# Nanobody mutations against a DUF2249 domain-containing protein

The target is a DUF2249 domain-containing protein from Microbacteriaceae.

Target sequence: MTAETINLSVSRPGAGPDAAPANAPAAHACACGHDDAETIVLDSRPIPHAIRHATIFGALGAIQPGFTLDLVASHNPLPLLGQLEAARPGDFAVSYLESGPETWTVRLTRAN

Starting nanobody: EVQLVESGGGLVQAGGSLRLSCVASGITIGNKLLAWYRQPPGNERDWVATIVDSDTAYADSVKGRFTVSRDNAKNTLYLQMNSLEPEDTATYYCWDYENRIWGQGTLVTVSS

Folding the sequences together gives this model.
Amino acid sequence: MTAETINLSVSRPGAGPDAAPANAPAAHACACGHDDAETIVLDSRPIPHAIRHATIFGALGAIQPGFTLDLVASHNPLPLLGQLEAARPGDFAVSYLESGPETWTVRLTRAN
Amino acid sequence: EVQLVESGGGLVQAGGSLRLSCVASGITIGNKLLAWYRQPPGNERDWVATIVDSDTAYADSVKGRFTVSRDNAKNTLYLQMNSLEPEDTATYYCWDYENRIWGQGTLVTVSS
């Protein structure tokens, strides 16, 4: 199966997989529907501290209802979760896939 | 039926202390991801503190003054508030991330 699951196939605008050098990893375009669960993994550990919060919130704002982002962090991201619910009441369901001590993975599912 | 009921609010002078309670029914709070939020008069709901298992986190504005804890035998979440300031005046709510439910809120008024 090509990396282009179902929705990627539909959105081929002519031919070339153009975005190879995308310093913008086509974050908006790569959130594609696939045969399975629509899950995006965002590893926050290499993101510089100065932009980490804004980057994560931006990514979550791009998630459509019914889609899921798995956030990977080096610490339990409790402040982020608290601020997320304040900023976007009721939008995300939260569950832990991995609970440390070295790596936390938090599944954030857009409910609305 | 799942319910969260806050209590312990009231009028207190600046520098004083209060302990808020959030009693859960219909669920066991266990080690769940739970939080306290507050809504100052005329403003949006702000995050205060979060607890999961033994991990806690606090908004910068309350660090060192507020402590979140739980007593599983009483199925109750607590917020100990010390060194209260007029800016802490708000309706305080508890939040269950898993069931996505709020309590009714309890009003805290801190007078100078």
């Amino acid at each position: 199966m090509t990396a282009e699951t179902i929705n990627l196939s539909v959105s081929r605008p002519g031919a070339g997989p153009d975005a190879a050098p995308a310093n913008a990893p086509a974050a908006h375009a790569c959130a594609c529907g696939h045969d399975d669960a629509e899950t995006i993994v965002l590893d926050s550990r290499p993101i510089p501290h100065a932009i980490r919060h804004a980057t994560i919130f931006g990514a979550l704002g791009a998630i459509q209802p019914g889609f899921t982002l798995d956030l990977v962090a080096s610490h339990n991201p409790l402040p982020l979760l608290g601020q997320l619910e304040a900023a976007r009441p009721g939008d995300f369901a939260v569950s832990y896939l991995e609970s440390g001590p070295e790596t936390w993975t938090v599944r954030l599912t857009r409910a609305n | 039926e799942v319910q969260l009921v806050e209590s312990g609010g009231g009028l207190v002078q600046a520098g004083g202390s209060l302990r808020l309670s959030c009693v859960a029914s219909g669920i066991t709070i266990g080690n769940k991801l739970l939080a306290w939020y507050r809504q100052p008069p005329g403003n949006e709901r702000d995050w205060v503190a979060t607890i999961v298992d033994s991990d806690t986190a606090y908004a910068d504005s309350v660090k060192g003054r507020f402590t979140v804890s739980r007593d599983n035998a009483k199925n109750t979440l607590y917020l100990q508030m010390n060194s209260l300031e007029p800016e802490d005046t708000a309706t305080y709510y508890c939040w269950d991330y898993e069931n996505r439910i709020w309590g009714q809120g309890t009003l805290v008024t801190v007078s100078s």

Every structure and every ranking described here is computed; nobody has measured an affinity, so all verdicts on binding are predictions.

## Trial 1: Y97→G

The first mutation replaces Y97, in the binder's CDR3, with glycine, and predicted binding is sharply reduced. (Binder residues are counted straight along the chain, not by an antibody numbering scheme.) In the starting design, the Y97 side chain hydrogen-bonds to the backbone of the target's L81 and G82 and packs against L81 and V94. Glycine has no side chain to do either job, which probably explains much of the loss. The model no longer settles on a reliable placement for the variant, so its new contacts can't be read. The starting design remains the baseline.

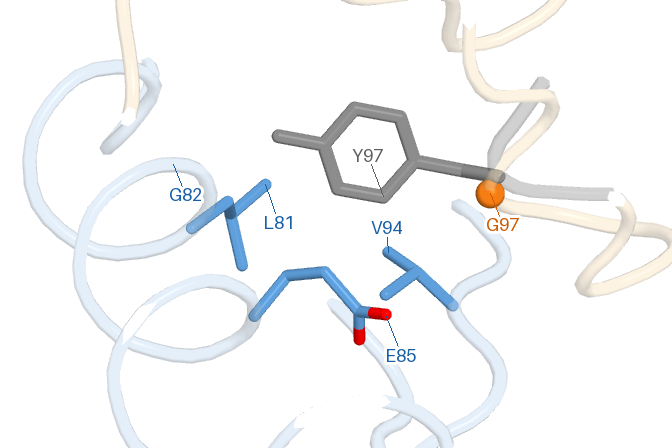
Close-up of Y97→G, with the old side chain in gray, the new residue in orange and target residues L81, G82, E85 and V94 in blue. The close-ups each come from a single predicted structure, whose polar contacts are dashed; the description keeps to bonds found in a majority of the models.

## Trial 2: R100→L

R100, also in CDR3, becomes leucine, and the variant ranks higher than the baseline. In the starting design this arginine lies against the target's A93, a small apolar strand residue. Leucine keeps that contact, and the backbone of the binder's Y97 now also hydrogen-bonds with the backbone of the target's V94. A plausible reason for the gain is that an uncharged, greasy side chain suits alanine better than a charged one does. L100 is carried forward into the new baseline.

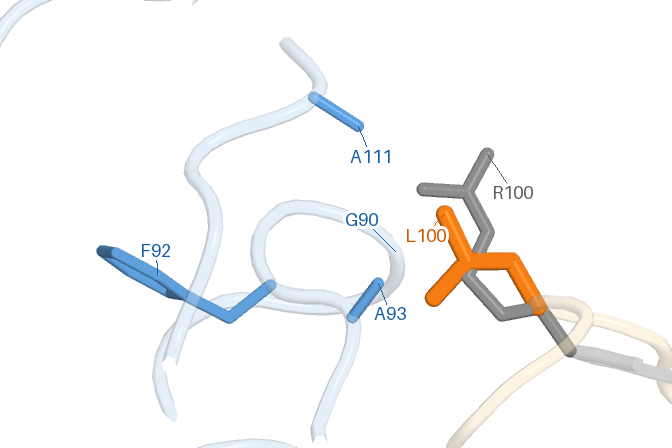
Close-up of R100→L beside target residues G90, F92, A93 and A111.

## Trial 3: V52→I and Y97→R

Two mutations arrive together: V52→I in CDR2 and Y97→R in CDR3. The pair is predicted to bind far worse. In the baseline, V52 packs against the target's L78 and Y96, while Y97 holds the backbone of L81 and G82 and rests on L81 and V94. The variant has no trustworthy pose, so the fate of these contacts is unknown. Arginine can hydrogen-bond but is charged and not aromatic, a likely poor match for the apolar part of the tyrosine's site. The valine-to-isoleucine change is milder, but the trial can't separate the two. The baseline is unchanged.

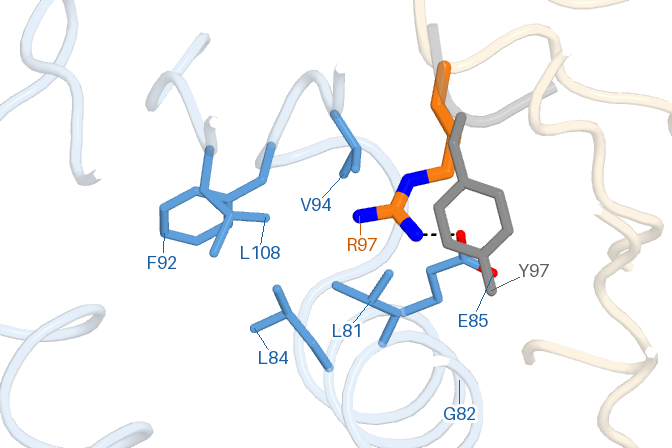
Close-up of Y97→R with target residues L81, G82, L84, E85, F92, V94 and L108.

## Trial 4: L33→V

L33, in CDR1, is shortened to valine, and predicted binding is much weaker. In the baseline this leucine touches three target residues, L81, V94 and Y96, so it sits where helix and strand side chains meet. Valine is just as apolar but smaller, and may fill that space less completely. The modelled complex is too uncertain to show which contacts survive. L33 stays in the baseline.

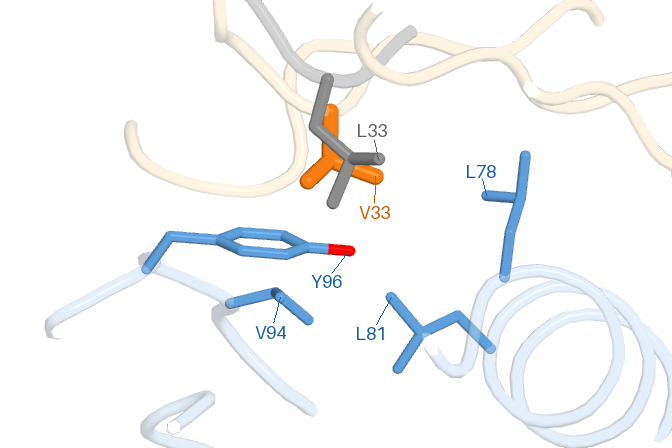
Close-up of L33→V with target residues L78, L81, V94 and Y96.

## Trial 5: L33→F

The same CDR1 position now receives phenylalanine, and the variant ranks far lower than the baseline. Phenylalanine is apolar, like the leucine that packs on the target's L81, V94 and Y96, but it is larger and rigidly flat. The likely problem is fit, not polarity, though the prediction offers no dependable pose to confirm it. Leucine is retained.

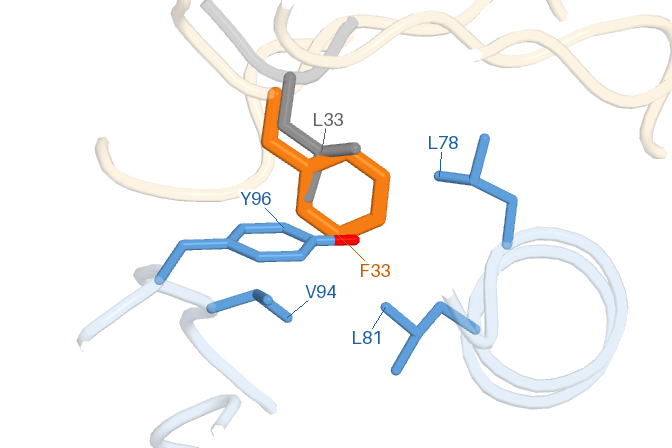
Close-up of L33→F with target residues L78, L81, V94 and Y96.

## Trial 6: V52→P

V52, in CDR2, becomes proline, and this is expected to hurt binding badly. The valine's baseline role is to pack against the target's L78 and Y96. Proline is also apolar, but its ring restricts the backbone, so it may disturb the shape of the loop as well as the contact. No well-defined complex emerges for the variant, and that reading remains an inference. The baseline keeps V52.

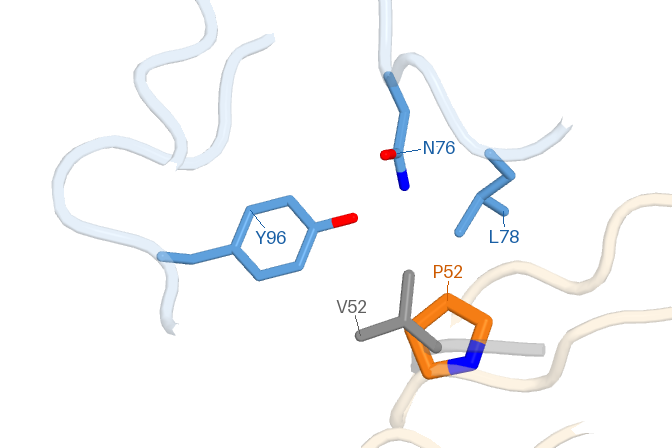
Close-up of V52→P with target residues N76, L78 and Y96.

## Trial 7: Y97→W

Tryptophan replaces Y97, and predicted binding falls steeply. The baseline tyrosine combines side-chain hydrogen bonds to the backbone of the target's L81 and G82 with packing on L81 and V94; its own backbone also bonds with that of V94. Tryptophan remains aromatic but is bulkier and lacks the tyrosine's hydroxyl, so a similar ring alone is probably not enough here. The variant's position on the target is unresolved. Y97 stays.

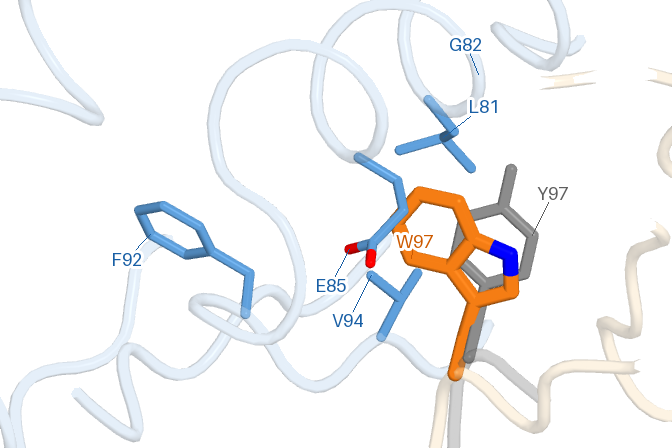
Close-up of Y97→W with target residues L81, G82, E85, F92 and V94.

## Trial 8: L33→D and Y97→L

This variant joins L33→D in CDR1 to Y97→L in CDR3, and it ranks far below the baseline. Both positions meet the target's L81 and V94, and L33 also reaches Y96. Aspartate puts a negative charge where an apolar side chain had been, while leucine removes the tyrosine's ring and hydroxyl. Either change could plausibly do harm, but they were only tried together and the model gives no firm pose. Neither is adopted.

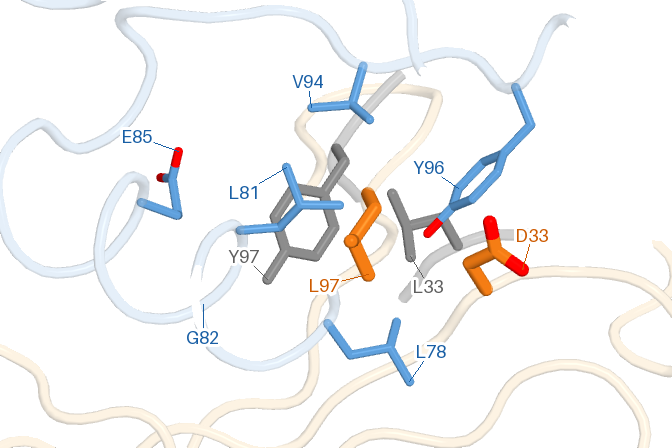
Close-up of Y97→L and L33→D with target residues L78, L81, G82, E85, V94 and Y96.

## Trial 9: L33→I

Isoleucine replaces L33, and the variant is predicted to bind much worse. This time the modelled complex is clear enough to compare. I33 still packs on the target's V94 and Y96 but loses L81. Elsewhere, the binder's T50 gains a contact with L78, and its Y37 gives up one with A86. Isoleucine matches leucine in size and polarity but branches at a different point, which may be why it misses L81. These modest shifts don't fully account for so large a drop. The baseline still carries L33.

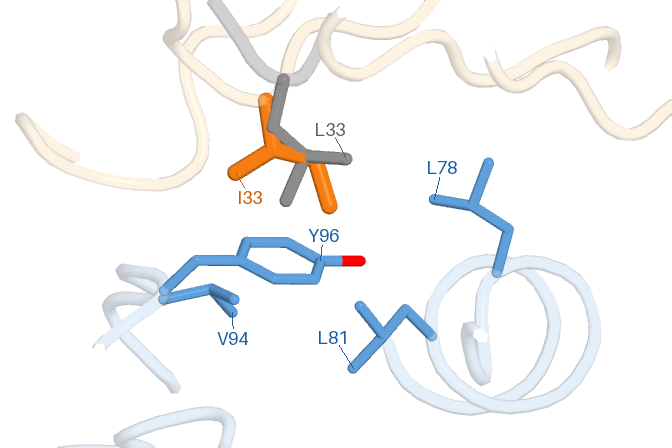
Close-up of L33→I with target residues L78, L81, V94 and Y96.

## Trial 10: V52→F and A57→F

Two CDR2 residues, V52 and A57, both become phenylalanine, and predicted binding is greatly reduced. In the baseline, V52 packs on the target's L78 and Y96, and the small A57 lies against L78 and P79. Two large rings now have to fit around the same leucine, so crowding is a reasonable suspicion. The predicted arrangement is too unsure to test it, and the trial can't say which phenylalanine matters more. Both original residues remain.

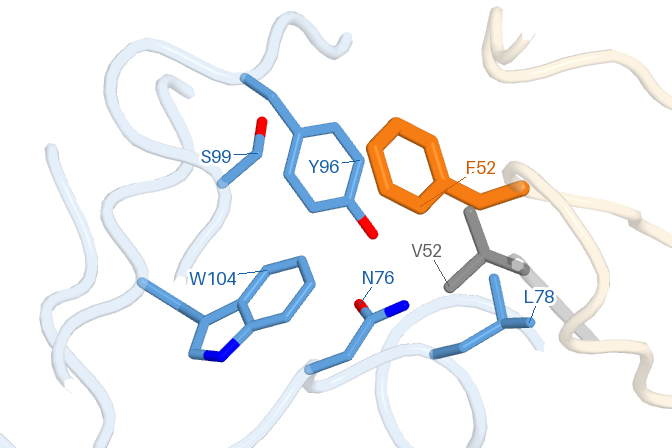
Close-up of V52→F with target residues N76, L78, Y96, S99 and W104.

## Trial 11: L100→F

L100, the CDR3 leucine that packs on the target's A93, is changed to phenylalanine. The variant ranks far lower. Phenylalanine keeps the apolar character but adds bulk, so size is the more likely difficulty. With no reliable pose, it is unclear where the ring would go. The baseline holds on to L100.

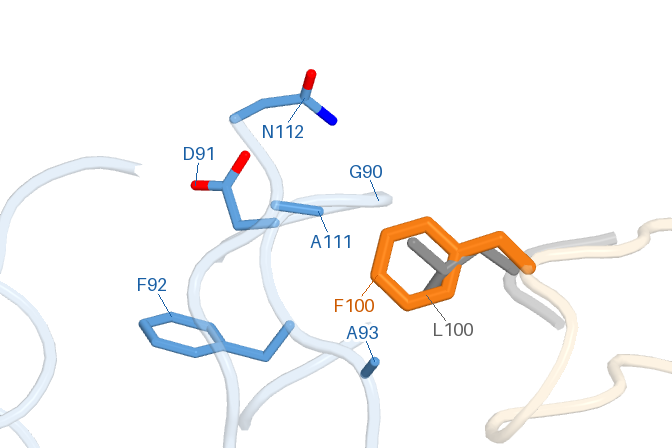
Close-up of L100→F with target residues G90, D91, F92, A93, A111 and N112.

## Trial 12: L100→W

The same leucine is now replaced by tryptophan, and much weaker binding is predicted. L100 makes a single, compact contact with the target's A93, and tryptophan is the largest side chain that could be put there. Its bulk may be hard to accommodate, but the model doesn't commit to a placement that would show how. L100 is kept.

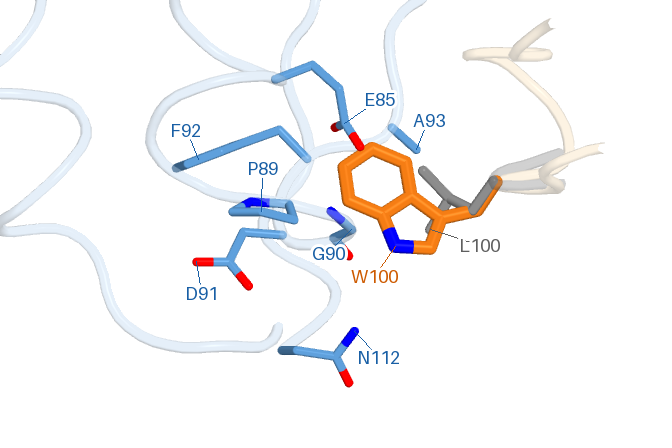
Close-up of L100→W, laid onto the earlier design's pose, with target residues E85, P89, G90, D91, F92, A93 and N112.

## Trial 13: L33→M

Methionine takes the place of L33 in CDR1, and predicted binding is again far weaker than the baseline's. Methionine is apolar and close to leucine in size, but it is longer, unbranched and more flexible. It may therefore pack less neatly against the target's L81, V94 and Y96. The complex is not predicted with enough confidence to check. L33 stays in place.

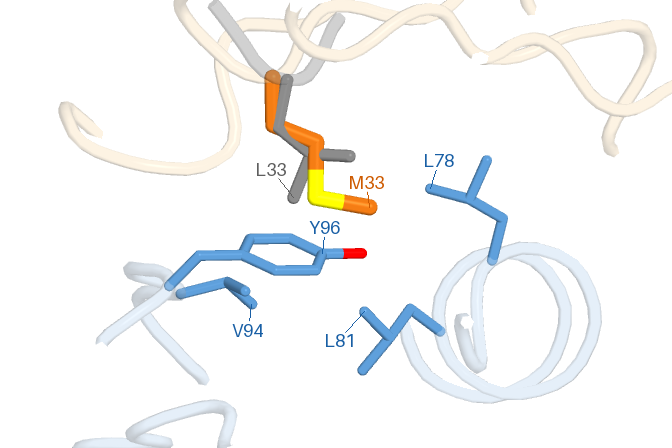
Close-up of L33→M with target residues L78, L81, V94 and Y96.

## Trial 14: D55→K

D55, in CDR2, becomes lysine, reversing the charge, and the variant is expected to bind far worse. In the baseline the aspartate hydrogen-bonds to N76, a loop residue of the target. Lysine is longer and positively charged, so it probably can't reproduce that bond in the same way. The variant's own contacts are left undefined. The baseline retains D55.

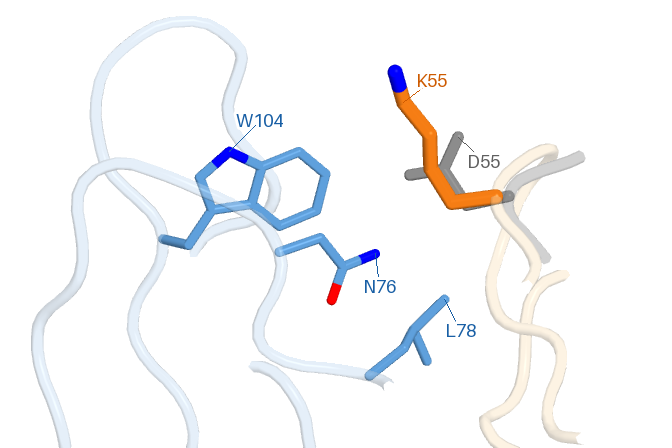
Close-up of D55→K with target residues N76, L78 and W104.

## Trial 15: W95→Q

W95, in CDR3, is exchanged for glutamine, and predicted binding drops by a wide margin. The tryptophan packs against the target's E85, a helix residue. Glutamine is polar and could in principle hydrogen-bond with a glutamate, but it offers far less surface than the broad aromatic ring, and that lost surface may be what counts. No settled pose is available to examine. W95 remains.

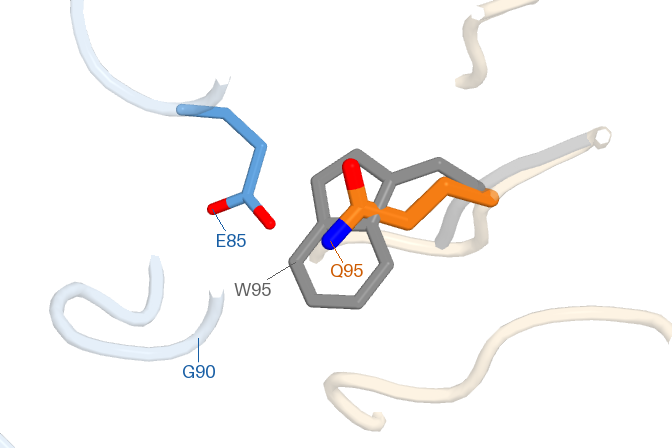
Close-up of W95→Q, laid onto the earlier design's pose, with target residues E85 and G90.

## Trial 16: G30→R and V52→H

G30→R in CDR1 is paired with V52→H in CDR2, and predicted binding is greatly improved. H52 keeps the valine's packing on the target's L78 and Y96 and adds a hydrogen bond to N76, the residue D55 already engages. That polar bond, gained without losing the packing, is a likely contributor. R30, like the glycine before it, makes no steady contact with the target, so its share of the gain is unknown. Nearby, the binder's W47 picks up Q83 and T50 picks up L78, while the Y97 side chain loses its hydrogen bond to the backbone of L81. Both mutations enter the baseline.

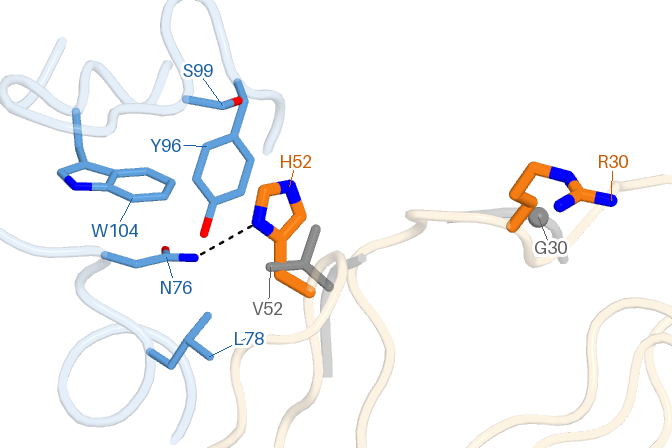
Close-up of V52→H and G30→R with target residues N76, L78, Y96, S99 and W104.

## Trial 17: L100→W in the new baseline

Tryptophan at position 100 is tried again, now alongside R30 and H52, and the variant ranks far lower than the new baseline. Here the model does give a clear picture. W100 packs on the target's G90, F92, A93 and A111, and its side chain hydrogen-bonds to the backbone of F92. That is more contact than L100 makes with A93 alone. The one listed loss is the backbone bond between the binder's Y97 and the target's V94, which the large ring may disturb. Even so, the contacts don't fully explain the size of the drop. L100 survives.

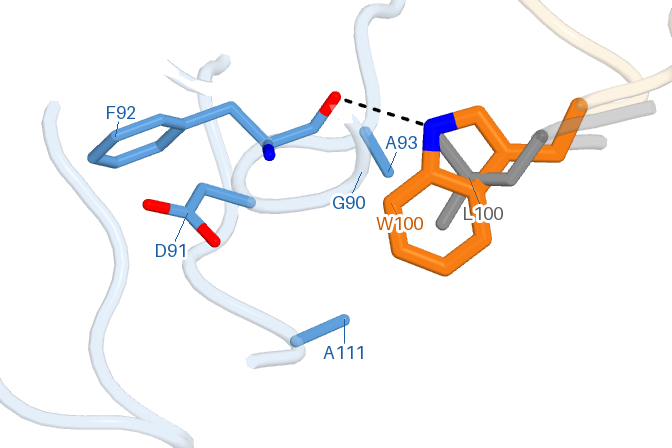
Close-up of L100→W with target residues G90, D91, F92, A93 and A111.

## Trial 18: L33→F and D55→G

L33→F in CDR1 is combined with D55→G in CDR2, and predicted binding is severely reduced. The baseline's L33 packs on the target's L81, V94 and Y96, and D55 hydrogen-bonds to N76. Glycine has no side chain with which to make that bond, and phenylalanine is bulkier than the leucine it replaces. The two effects can't be separated, nor is there a dependable pose to inspect. The baseline is left as it was.

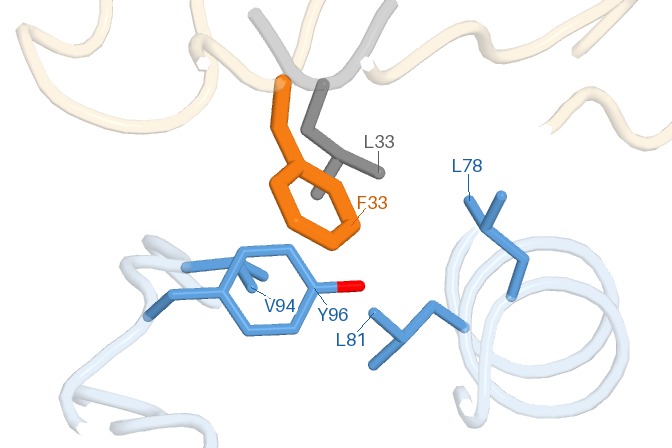
Close-up of L33→F with target residues L78, L81, V94 and Y96.

## Trial 19: H52→F

H52 becomes phenylalanine, with R30 left in place, and the variant ranks lower, though the fall is less steep than a collapse. F52 still packs on the target's Y96 and adds S99 and W104, but it loses both L78 and the hydrogen bond to N76. Phenylalanine has no polar group to offer that asparagine, which may outweigh the extra aromatic packing. H52 is kept.

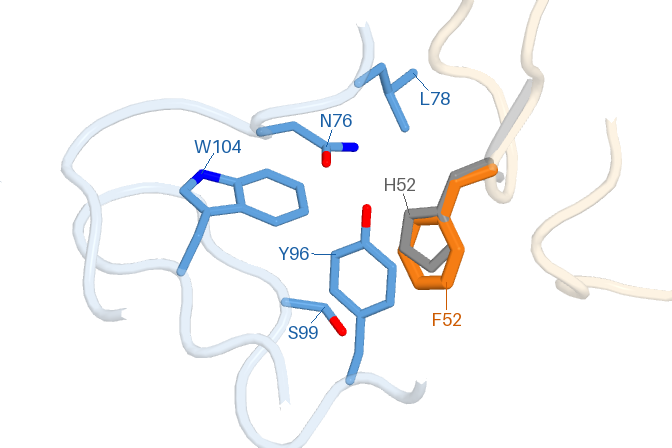
Close-up of H52→F with target residues N76, L78, Y96, S99 and W104.

## The best design

The overall best is the design from trial 16, which carries G30→R, V52→H and R100→L. It ranks far higher than the starting nanobody, and its interface is predicted with confidence.

Final nanobody: EVQLVESGGGLVQAGGSLRLSCVASGITIRNKLLAWYRQPPGNERDWVATIHDSDTAYADSVKGRFTVSRDNAKNTLYLQMNSLEPEDTATYYCWDYENLIWGQGTLVTVSS

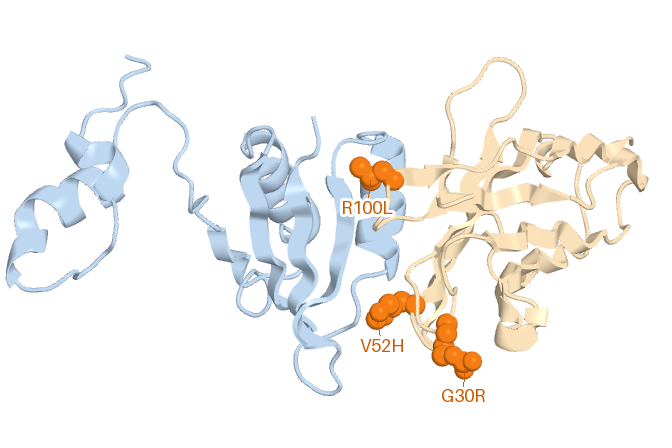
The whole final complex, with the target in pale blue, the binder in pale orange and the side chains that differ from the start as orange spheres.

## What this target wants from a binder

The predictions favor a mostly apolar contact surface with a few well-placed polar bonds. At position 33, they favor leucine, facing the target's L81, V94 and Y96. Valine, isoleucine, methionine and phenylalanine each rank far lower alone, so being greasy is not sufficient; aspartate was tried only beside another mutation.

At position 97, tyrosine is favored against L81 and V94. Glycine and tryptophan fail on their own in the predictions, while arginine and leucine were tested only in pairs. The tyrosine's side-chain bond to L81 is not indispensable, since the best design lacks it.

At position 100, a mid-sized apolar side chain suits A93. Leucine outranks arginine, phenylalanine and tryptophan, and the tryptophan result warns that more contacts need not mean stronger predicted binding.

Near N76, polar side chains look useful. D55 bonds to it, and lysine there is predicted to hurt. Histidine at 52 adds a second bond while still packing on L78 and Y96, although its benefit was never separated from that of R30. Proline at 52 is best avoided, and phenylalanine ranks below histidine.

W95 appears worth keeping against E85, at least over glutamine. Y37, W47, T50 and W102 also contribute contacts, but no mutation tested them.